# Side-chain swaps in a nanobody against a DUF3077 domain-containing protein

Target, a DUF3077 domain-containing protein: MPTLKRFSVQGTAVGSEQSIQLDEISILAEPDTLRALGEFLIKAATDMAADGLEHVHLQEVIEGFSHERHVDFIALNRALILPA

Starting nanobody, numbered sequentially along its chain: EVQLVESGGGVVQPGGSLRLSCAASGFTISRYFLYWYRQAAGIERELIASIGQLGNTRYVDSVKGRFTISRDNSENTMYLQMNSLRAEDTGLYYCAAYRVDTDRERTYKYWGQGTLVTVSS

In silico complex, binder last:
Amino acid sequence: MPTLKRFSVQGTAVGSEQSIQLDEISILAEPDTLRALGEFLIKAATDMAADGLEHVHLQEVIEGFSHERHVDFIALNRALILPA
Amino acid sequence: EVQLVESGGGVVQPGGSLRLSCAASGFTISRYFLYWYRQAAGIERELIASIGQLGNTRYVDSVKGRFTISRDNSENTMYLQMNSLRAEDTGLYYCAAYRVDTDRERTYKYWGQGTLVTVSS
């Protein structure tokens, strides 16, 4: 089992454009949807390592994305975020 | 005081081209991920293209090969070159800017007001 390096999660409440740092997230979905989200993250990590991908949105890569049925996920490459 | 202003929209025939611009003021775009979204009538805004801080670009399938996103940090402006336009490309085009501040553990997102693109014969 790999250990996890530091990461953080930011969220935006429905109807808000302000992000907040989250202490805990809950993903309520059927198992196949959870698997697809896991595969999205694995693919993002692979592309970050191989090609220097800076970020990727879930809505870019899945067919039929809809804010009515889904929440966007943004995988951000912490190593490539430019300092202030 | 922070603003993104889109320009370059208009009416064009199918197969035509347009170049959209997104000029930023009140901040510098160099530390931002930049995006184009579009919104057709009765539909939510959809992300169509993005460009990262280091210039990596991504596109949704419906625009790949036809649209090109670019940024010019020295002019504080982002662009969308749209070629081979189709009727289904009609909509309001918005730019957006997104910054990740790892020191403050925060993200910031700003939106433009949109520029209208109409593709009709």

None of these binders was made or tested; all structures and binding effects are predictions.

## Variant 1

R31Y, G55N and Y98V in the binder left predicted binding about as it was. In CDR1, Y31 packed against target P83 and A84, replacing a hydrogen bond to the P83 backbone. Position 55 in CDR2 lost its backbone hydrogen bond to target E54, and position 98 in CDR3 lost contact with target L76. The new packing and a bond from binder S50 to target H55 may have offset these and other losses. The starting design remained the template, the best design so far and the basis for the next variant.

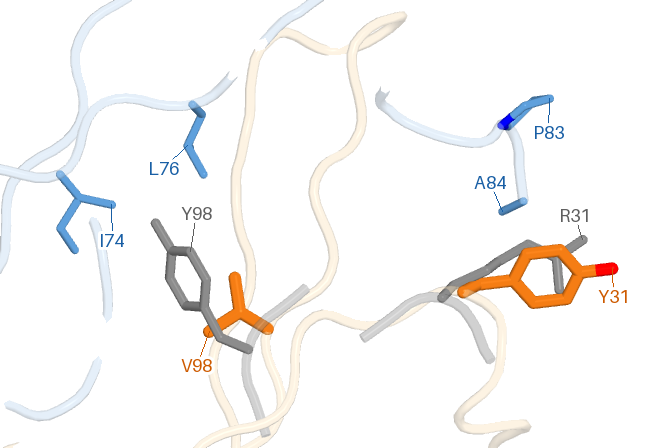
R31Y and Y98V near target I74, L76, P83 and A84, with old side chains gray, new ones orange and target residues blue. Each close-up shows one of several predicted models, with close polar atoms joined by dashes; a bond that most other predictions lack is treated as absent in the text.

## Variant 2

Predicted affinity with Q53L was compromised. In CDR2, Q53 had lain against target L82 and hydrogen-bonded to its backbone, while its own backbone bonded to target E54. The variant could not be placed reliably on the target, perhaps because leucine lacks glutamine's hydrogen-bonding amide. The swap was dropped.

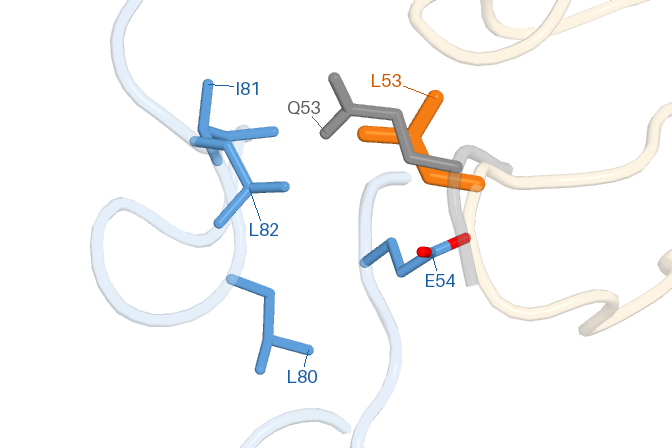
Q53L beside target E54, L80, I81 and L82.

## Variant 3

After Y98F, computed affinity was about the same. Both rings rested against L76 on a target strand, suggesting that the tyrosine hydroxyl added little. The template kept Y98.

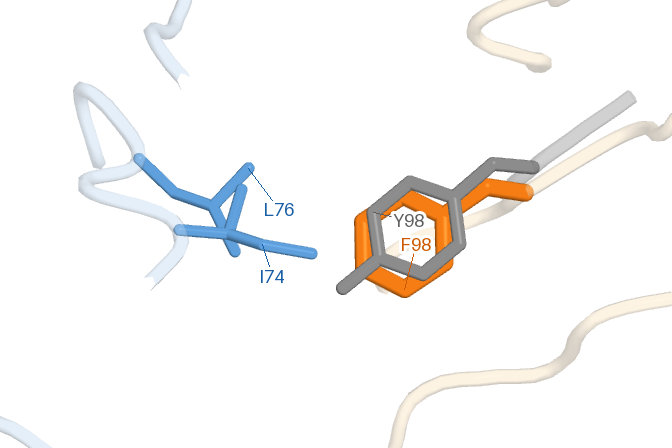
Y98F with target I74 and L76.

## Variant 4

The modelled interface after L54I, N56D and E105D was plausibly less stable. Binder L54 and N56 had held target E54 through backbone hydrogen bonds, while E105 in CDR3 had formed salt bridges with target R6 and R78. No dependable pose emerged. Aspartate at 56 might repel target E54, and at 105 might be too short to reach its partners, but neither effect was isolated. None of the swaps was kept.

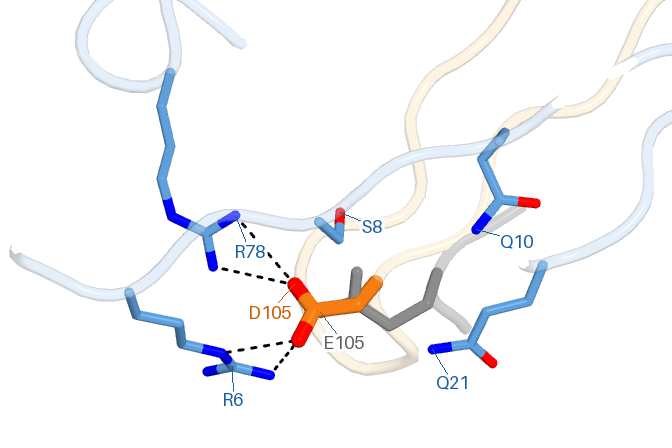
E105D among target R6, S8, Q10, Q21 and R78.

## Variant 5

In the predictions, S50N appeared to boost binding. This CDR2 serine had only grazed target H55 and E60. The longer asparagine packed against H55 and hydrogen-bonded to E60, which apparently outweighed packing lost by binder Y35, Y98 and T102. This variant became the template.

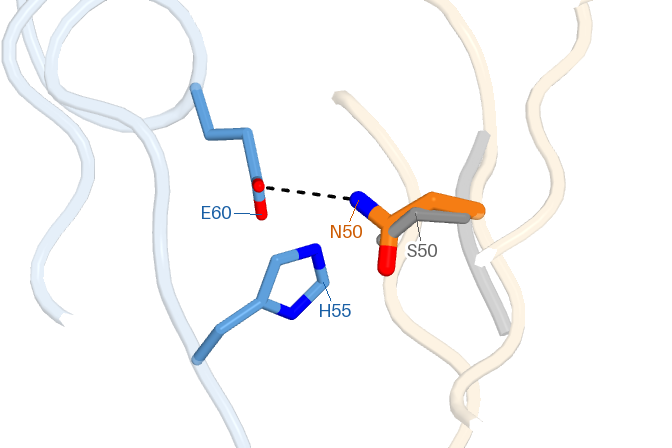
S50N beside target H55 and E60.

## Variant 6

N50R in the binder weakened predicted binding. Arginine made a salt bridge with target E60 and bonded to the backbone of target H55. However, binder N56 lost its hold on target E54, and binder R58 no longer touched target V56. Asparagine may be long enough to reach its partners without displacing its neighbours, and it was retained.

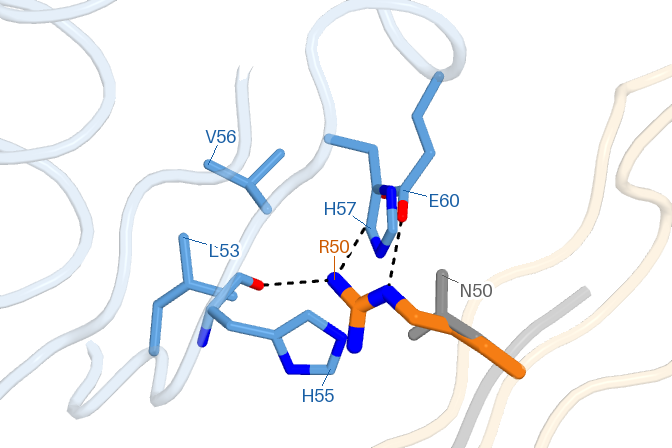
N50R among target L53, H55, V56, H57 and E60.

## Variant 7

Predicted affinity with L54N, E105L, R106S and K109H was severely compromised. No trustworthy arrangement was found for the complex. Binder R106 and K109 had been peripheral, whereas L54 had met target L80 and L82, and binder E105 had paired with two target arginines. Making a hydrophobic contact polar and a charged one hydrophobic was a likely cause, though the swaps were not separated. The template stood.

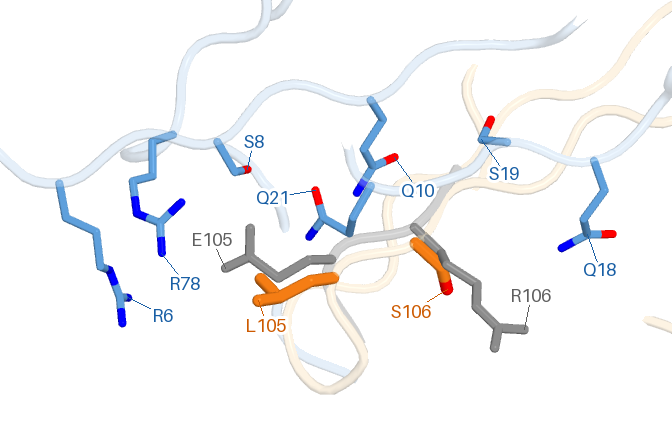
E105L and R106S near target R6, Q10, S19 and R78.

## Variant 8

After K109R, expected affinity was essentially unchanged. The CDR3 lysine had only brushed target E17, and arginine made equally faint contact with target H57 and I74. The template kept K109.

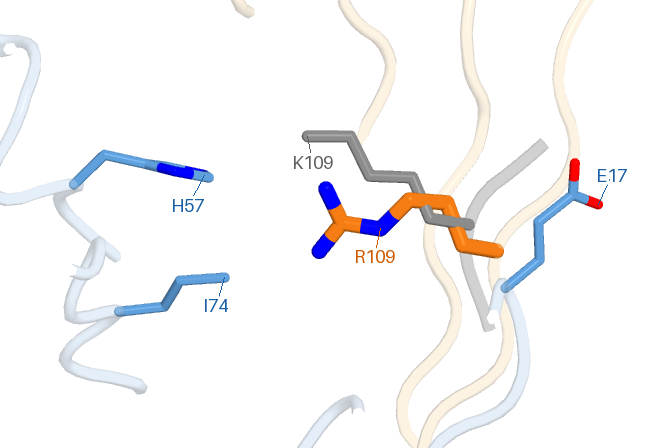
K109R with target E17, H57 and I74.

## Variant 9

The modelled interface after V100Y, R106S and Y108F was plausibly more stable. In CDR3, Y100 kept valine's contact with target L76 and reached target Q10 instead of I81. Positions 106 and 108 made little contact before or after, but binder T107 between them gained packing against target Q10 and S19. These gains may have outweighed the lost contact of binder T102 with target I81 and the lost salt bridge from binder E105 to target R78. All three swaps entered the template, with their separate contributions unresolved.

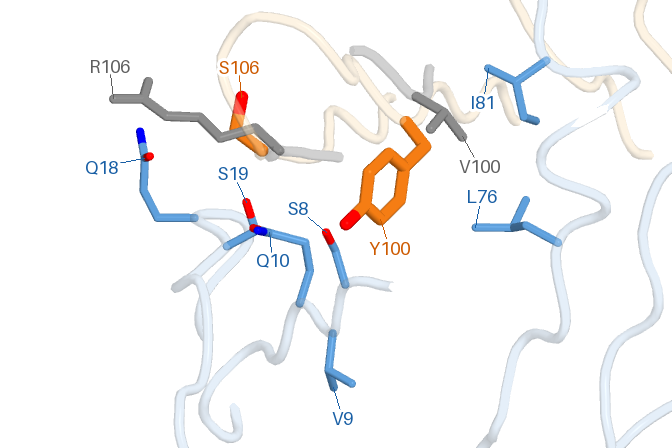
V100Y and R106S near target Q10, S19, L76 and I81.

## Variant 10

As computed, T102S appeared to compromise binding. The CDR3 threonine had scarcely reached target I81, and serine, one methyl group smaller, made no lasting contact. Binder Y100 even gained a hydrogen bond to target S8, so the contacts did not explain the decline. The template kept T102.

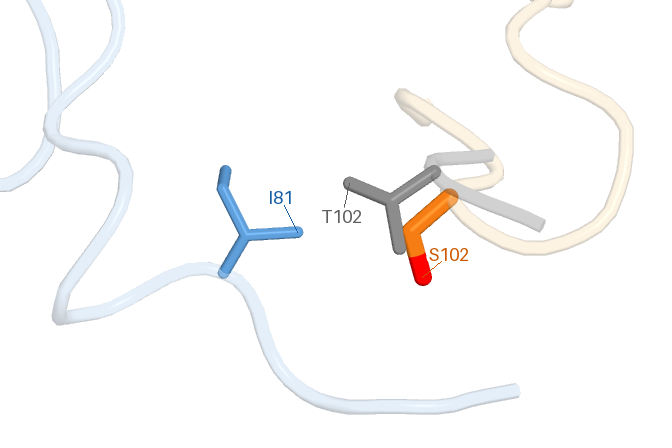
T102S beside target I81.

## Variant 11

R104F in the binder was predicted to weaken binding. Neither side chain at this CDR3 position engaged the target steadily, so the effect was probably indirect. Binder L54 lost packing against target L82, and binder T107 against target S19, although binder T102 regained target I81. The swap was set aside.

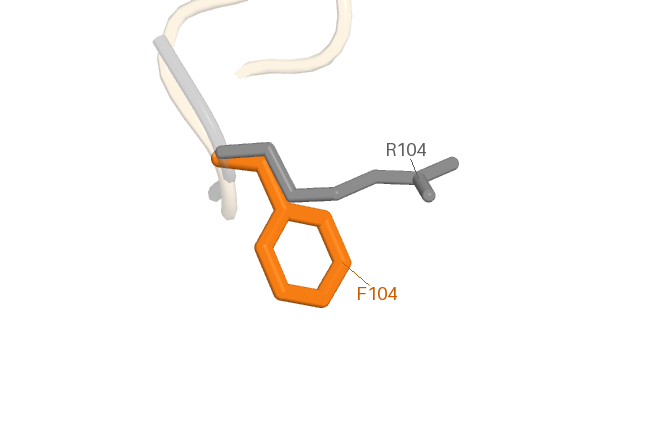
R104F, with no target residue close enough to be drawn.

## Variant 12

Predicted affinity with N50S, Y100V and S106R was greatly reduced. These reversions removed the hydrogen bond from position 50 to target E60 and the packing of position 100 against target Q10. Restored contacts with target I81 and R78 apparently could not compensate. Only Y108F still distinguished this variant from the start, suggesting that it could not sustain the earlier gains alone. The template was unchanged.

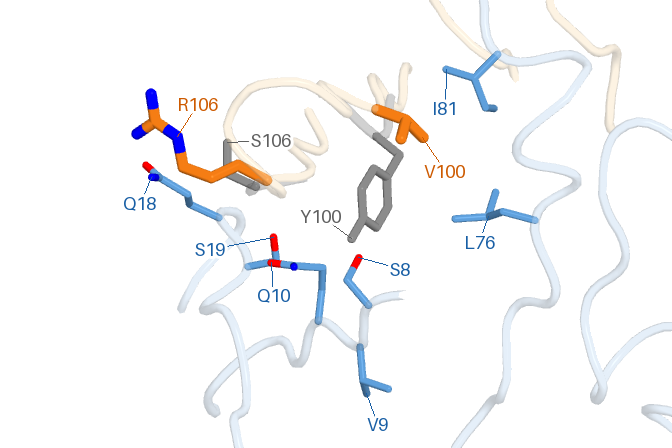
Y100V and S106R near target Q10, S19, L76 and I81.

## Variant 13

After Y35Q, N56A and T107R, computed affinity was much lower. In CDR1, Y35 had packed against and hydrogen-bonded to target H55 and H57, whereas glutamine kept only a bond to H57. In CDR3, R107 gave up threonine's contacts with target Q10 and S19 and merely skimmed target E17. Binder A56 preserved both contacts with target E54, making the other two swaps likelier causes. All three were discarded.

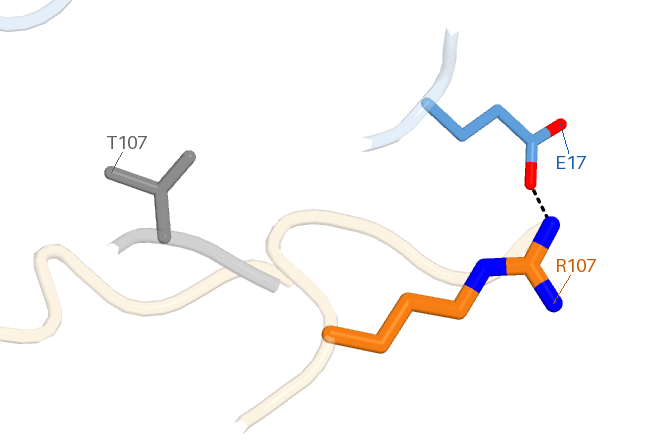
T107R near target E17, with the old binder laid onto the new pose.

## Variant 14

The modelled interface after F33H, E105M, S106N and K109H was plausibly far less stable. In CDR1, F33 had nestled among target E54, H55, L76 and I81, a partly hydrophobic patch that may suit histidine poorly. Methionine at 105 could not preserve the salt bridge to target R6, while positions 106 and 109 had made only marginal contact. With four swaps and no reliable pose, the cause remained uncertain, and the template stood.

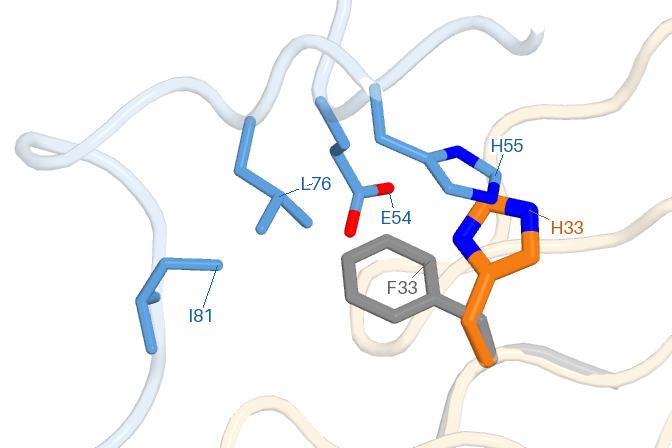
F33H among target E54, H55, L76 and I81, with the variant laid onto the earlier design's pose.

## Variant 15

In the predictions, K109R on the current template appeared to be neutral. Arginine preserved the positive charge and only glanced off target E17 and I74, forming no steady salt bridge. K109 again stayed.

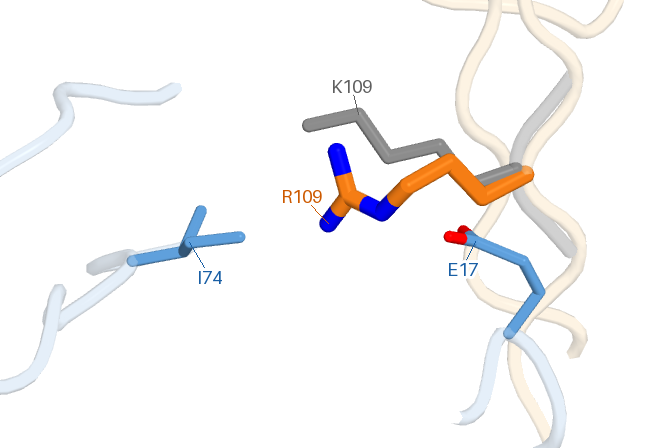
K109R with target E17 and I74.

## Variant 16

Y98R, T102S, R104F and S106A in the binder strengthened predicted binding. F104, replacing an arginine with no steady contact, lay against target S8, V9, Q10 and L76, and its backbone bonded to target Q10 and Q21. Binder S102 hydrogen-bonded to the backbone of target L82 and A84, while binder D101 and D103 also met A84. Binder R98 traded packing against target I74 for a bond to the backbone of target E17, and binder A106 remained peripheral. Binder F33, L54 and Y100 each lost some packing.

T102S and R104F had each been unfavorable alone, so the combination probably let CDR3 settle differently against the target. The four swaps entered the template together.

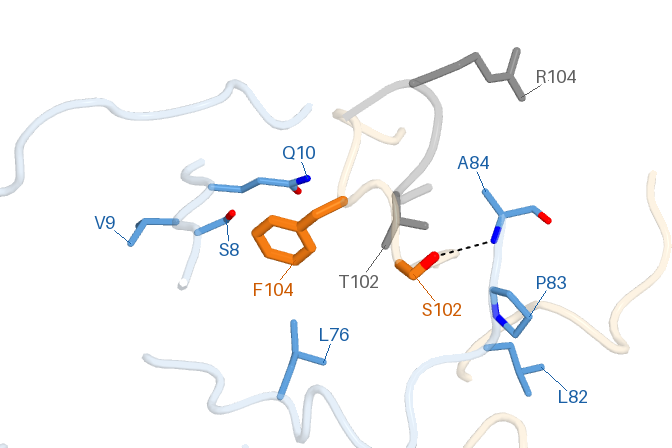
R104F and T102S near target S8, V9, Q10, L76, L82 and A84, with the old binder laid onto the new pose.

## Variant 17

Predicted affinity with G52H, G55Y, Y100W and D103Y was sharply compromised. Both CDR2 glycines had sat by target E54, with G55 bonding to it through its backbone. Binder Y100 had touched target L76, and binder D103 target A84. Every swap added bulk, so crowding or a distorted CDR2 turn was plausible, but there was no reliable pose to check this against. The template was retained.

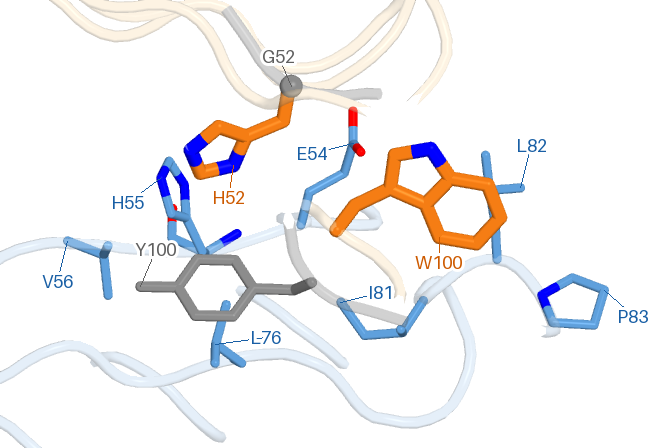
Y100W and G52H near target E54, H55, L76 and I81, with the variant laid onto the earlier design's pose.

## What the predictions favored

Variant 16 was the best overall, with a confidently modelled interface and far better predicted binding than the start. Relative to that start, it carried S50N, Y98R, V100Y, T102S, R104F, R106A and Y108F.

Final sequence: EVQLVESGGGVVQPGGSLRLSCAASGFTISRYFLYWYRQAAGIERELIANIGQLGNTRYVDSVKGRFTISRDNSENTMYLQMNSLRAEDTGLYYCAARRYDSDFEATFKYWGQGTLVTVSS

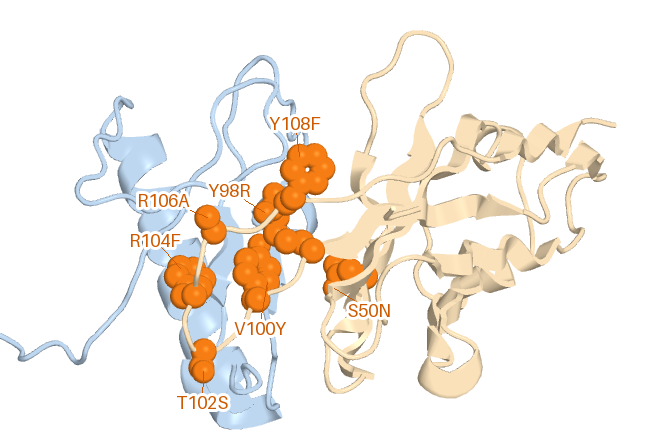
The whole final complex, with the target pale blue, the binder pale orange and side chains that differ from the start as orange spheres.

Along target E54 to E60, the predictions favored aromatic binder residues at 33 and 35, a medium-sized polar asparagine at 50, and a CDR2 turn whose backbone at 53 to 56 held target E54. Binder Q53 and L54 also packed against target L82 and L80, respectively. Binder R58 paired with target E60, and framework E44 and L47 extended the interface, although these three were never varied.

In CDR3, the predictions favored aromatic Y100 and F104 against target L76, a small S102 beside the target's C-terminus, and R98 bonding to the backbone of target E17, with the last three gained only in combination with A106. The backbone of binder T107 and K109 bonded along target E17 to S19. Binder E105 ended with only a backbone bond and was never swapped alone, so the need for its charge remained unsettled.

The predictions disfavored arginine at 50, leucine at 53, and T102S or R104F in isolation. They also disfavored combinations that replaced F33, Y35, L54 or E105, or that added bulk at the CDR2 glycines.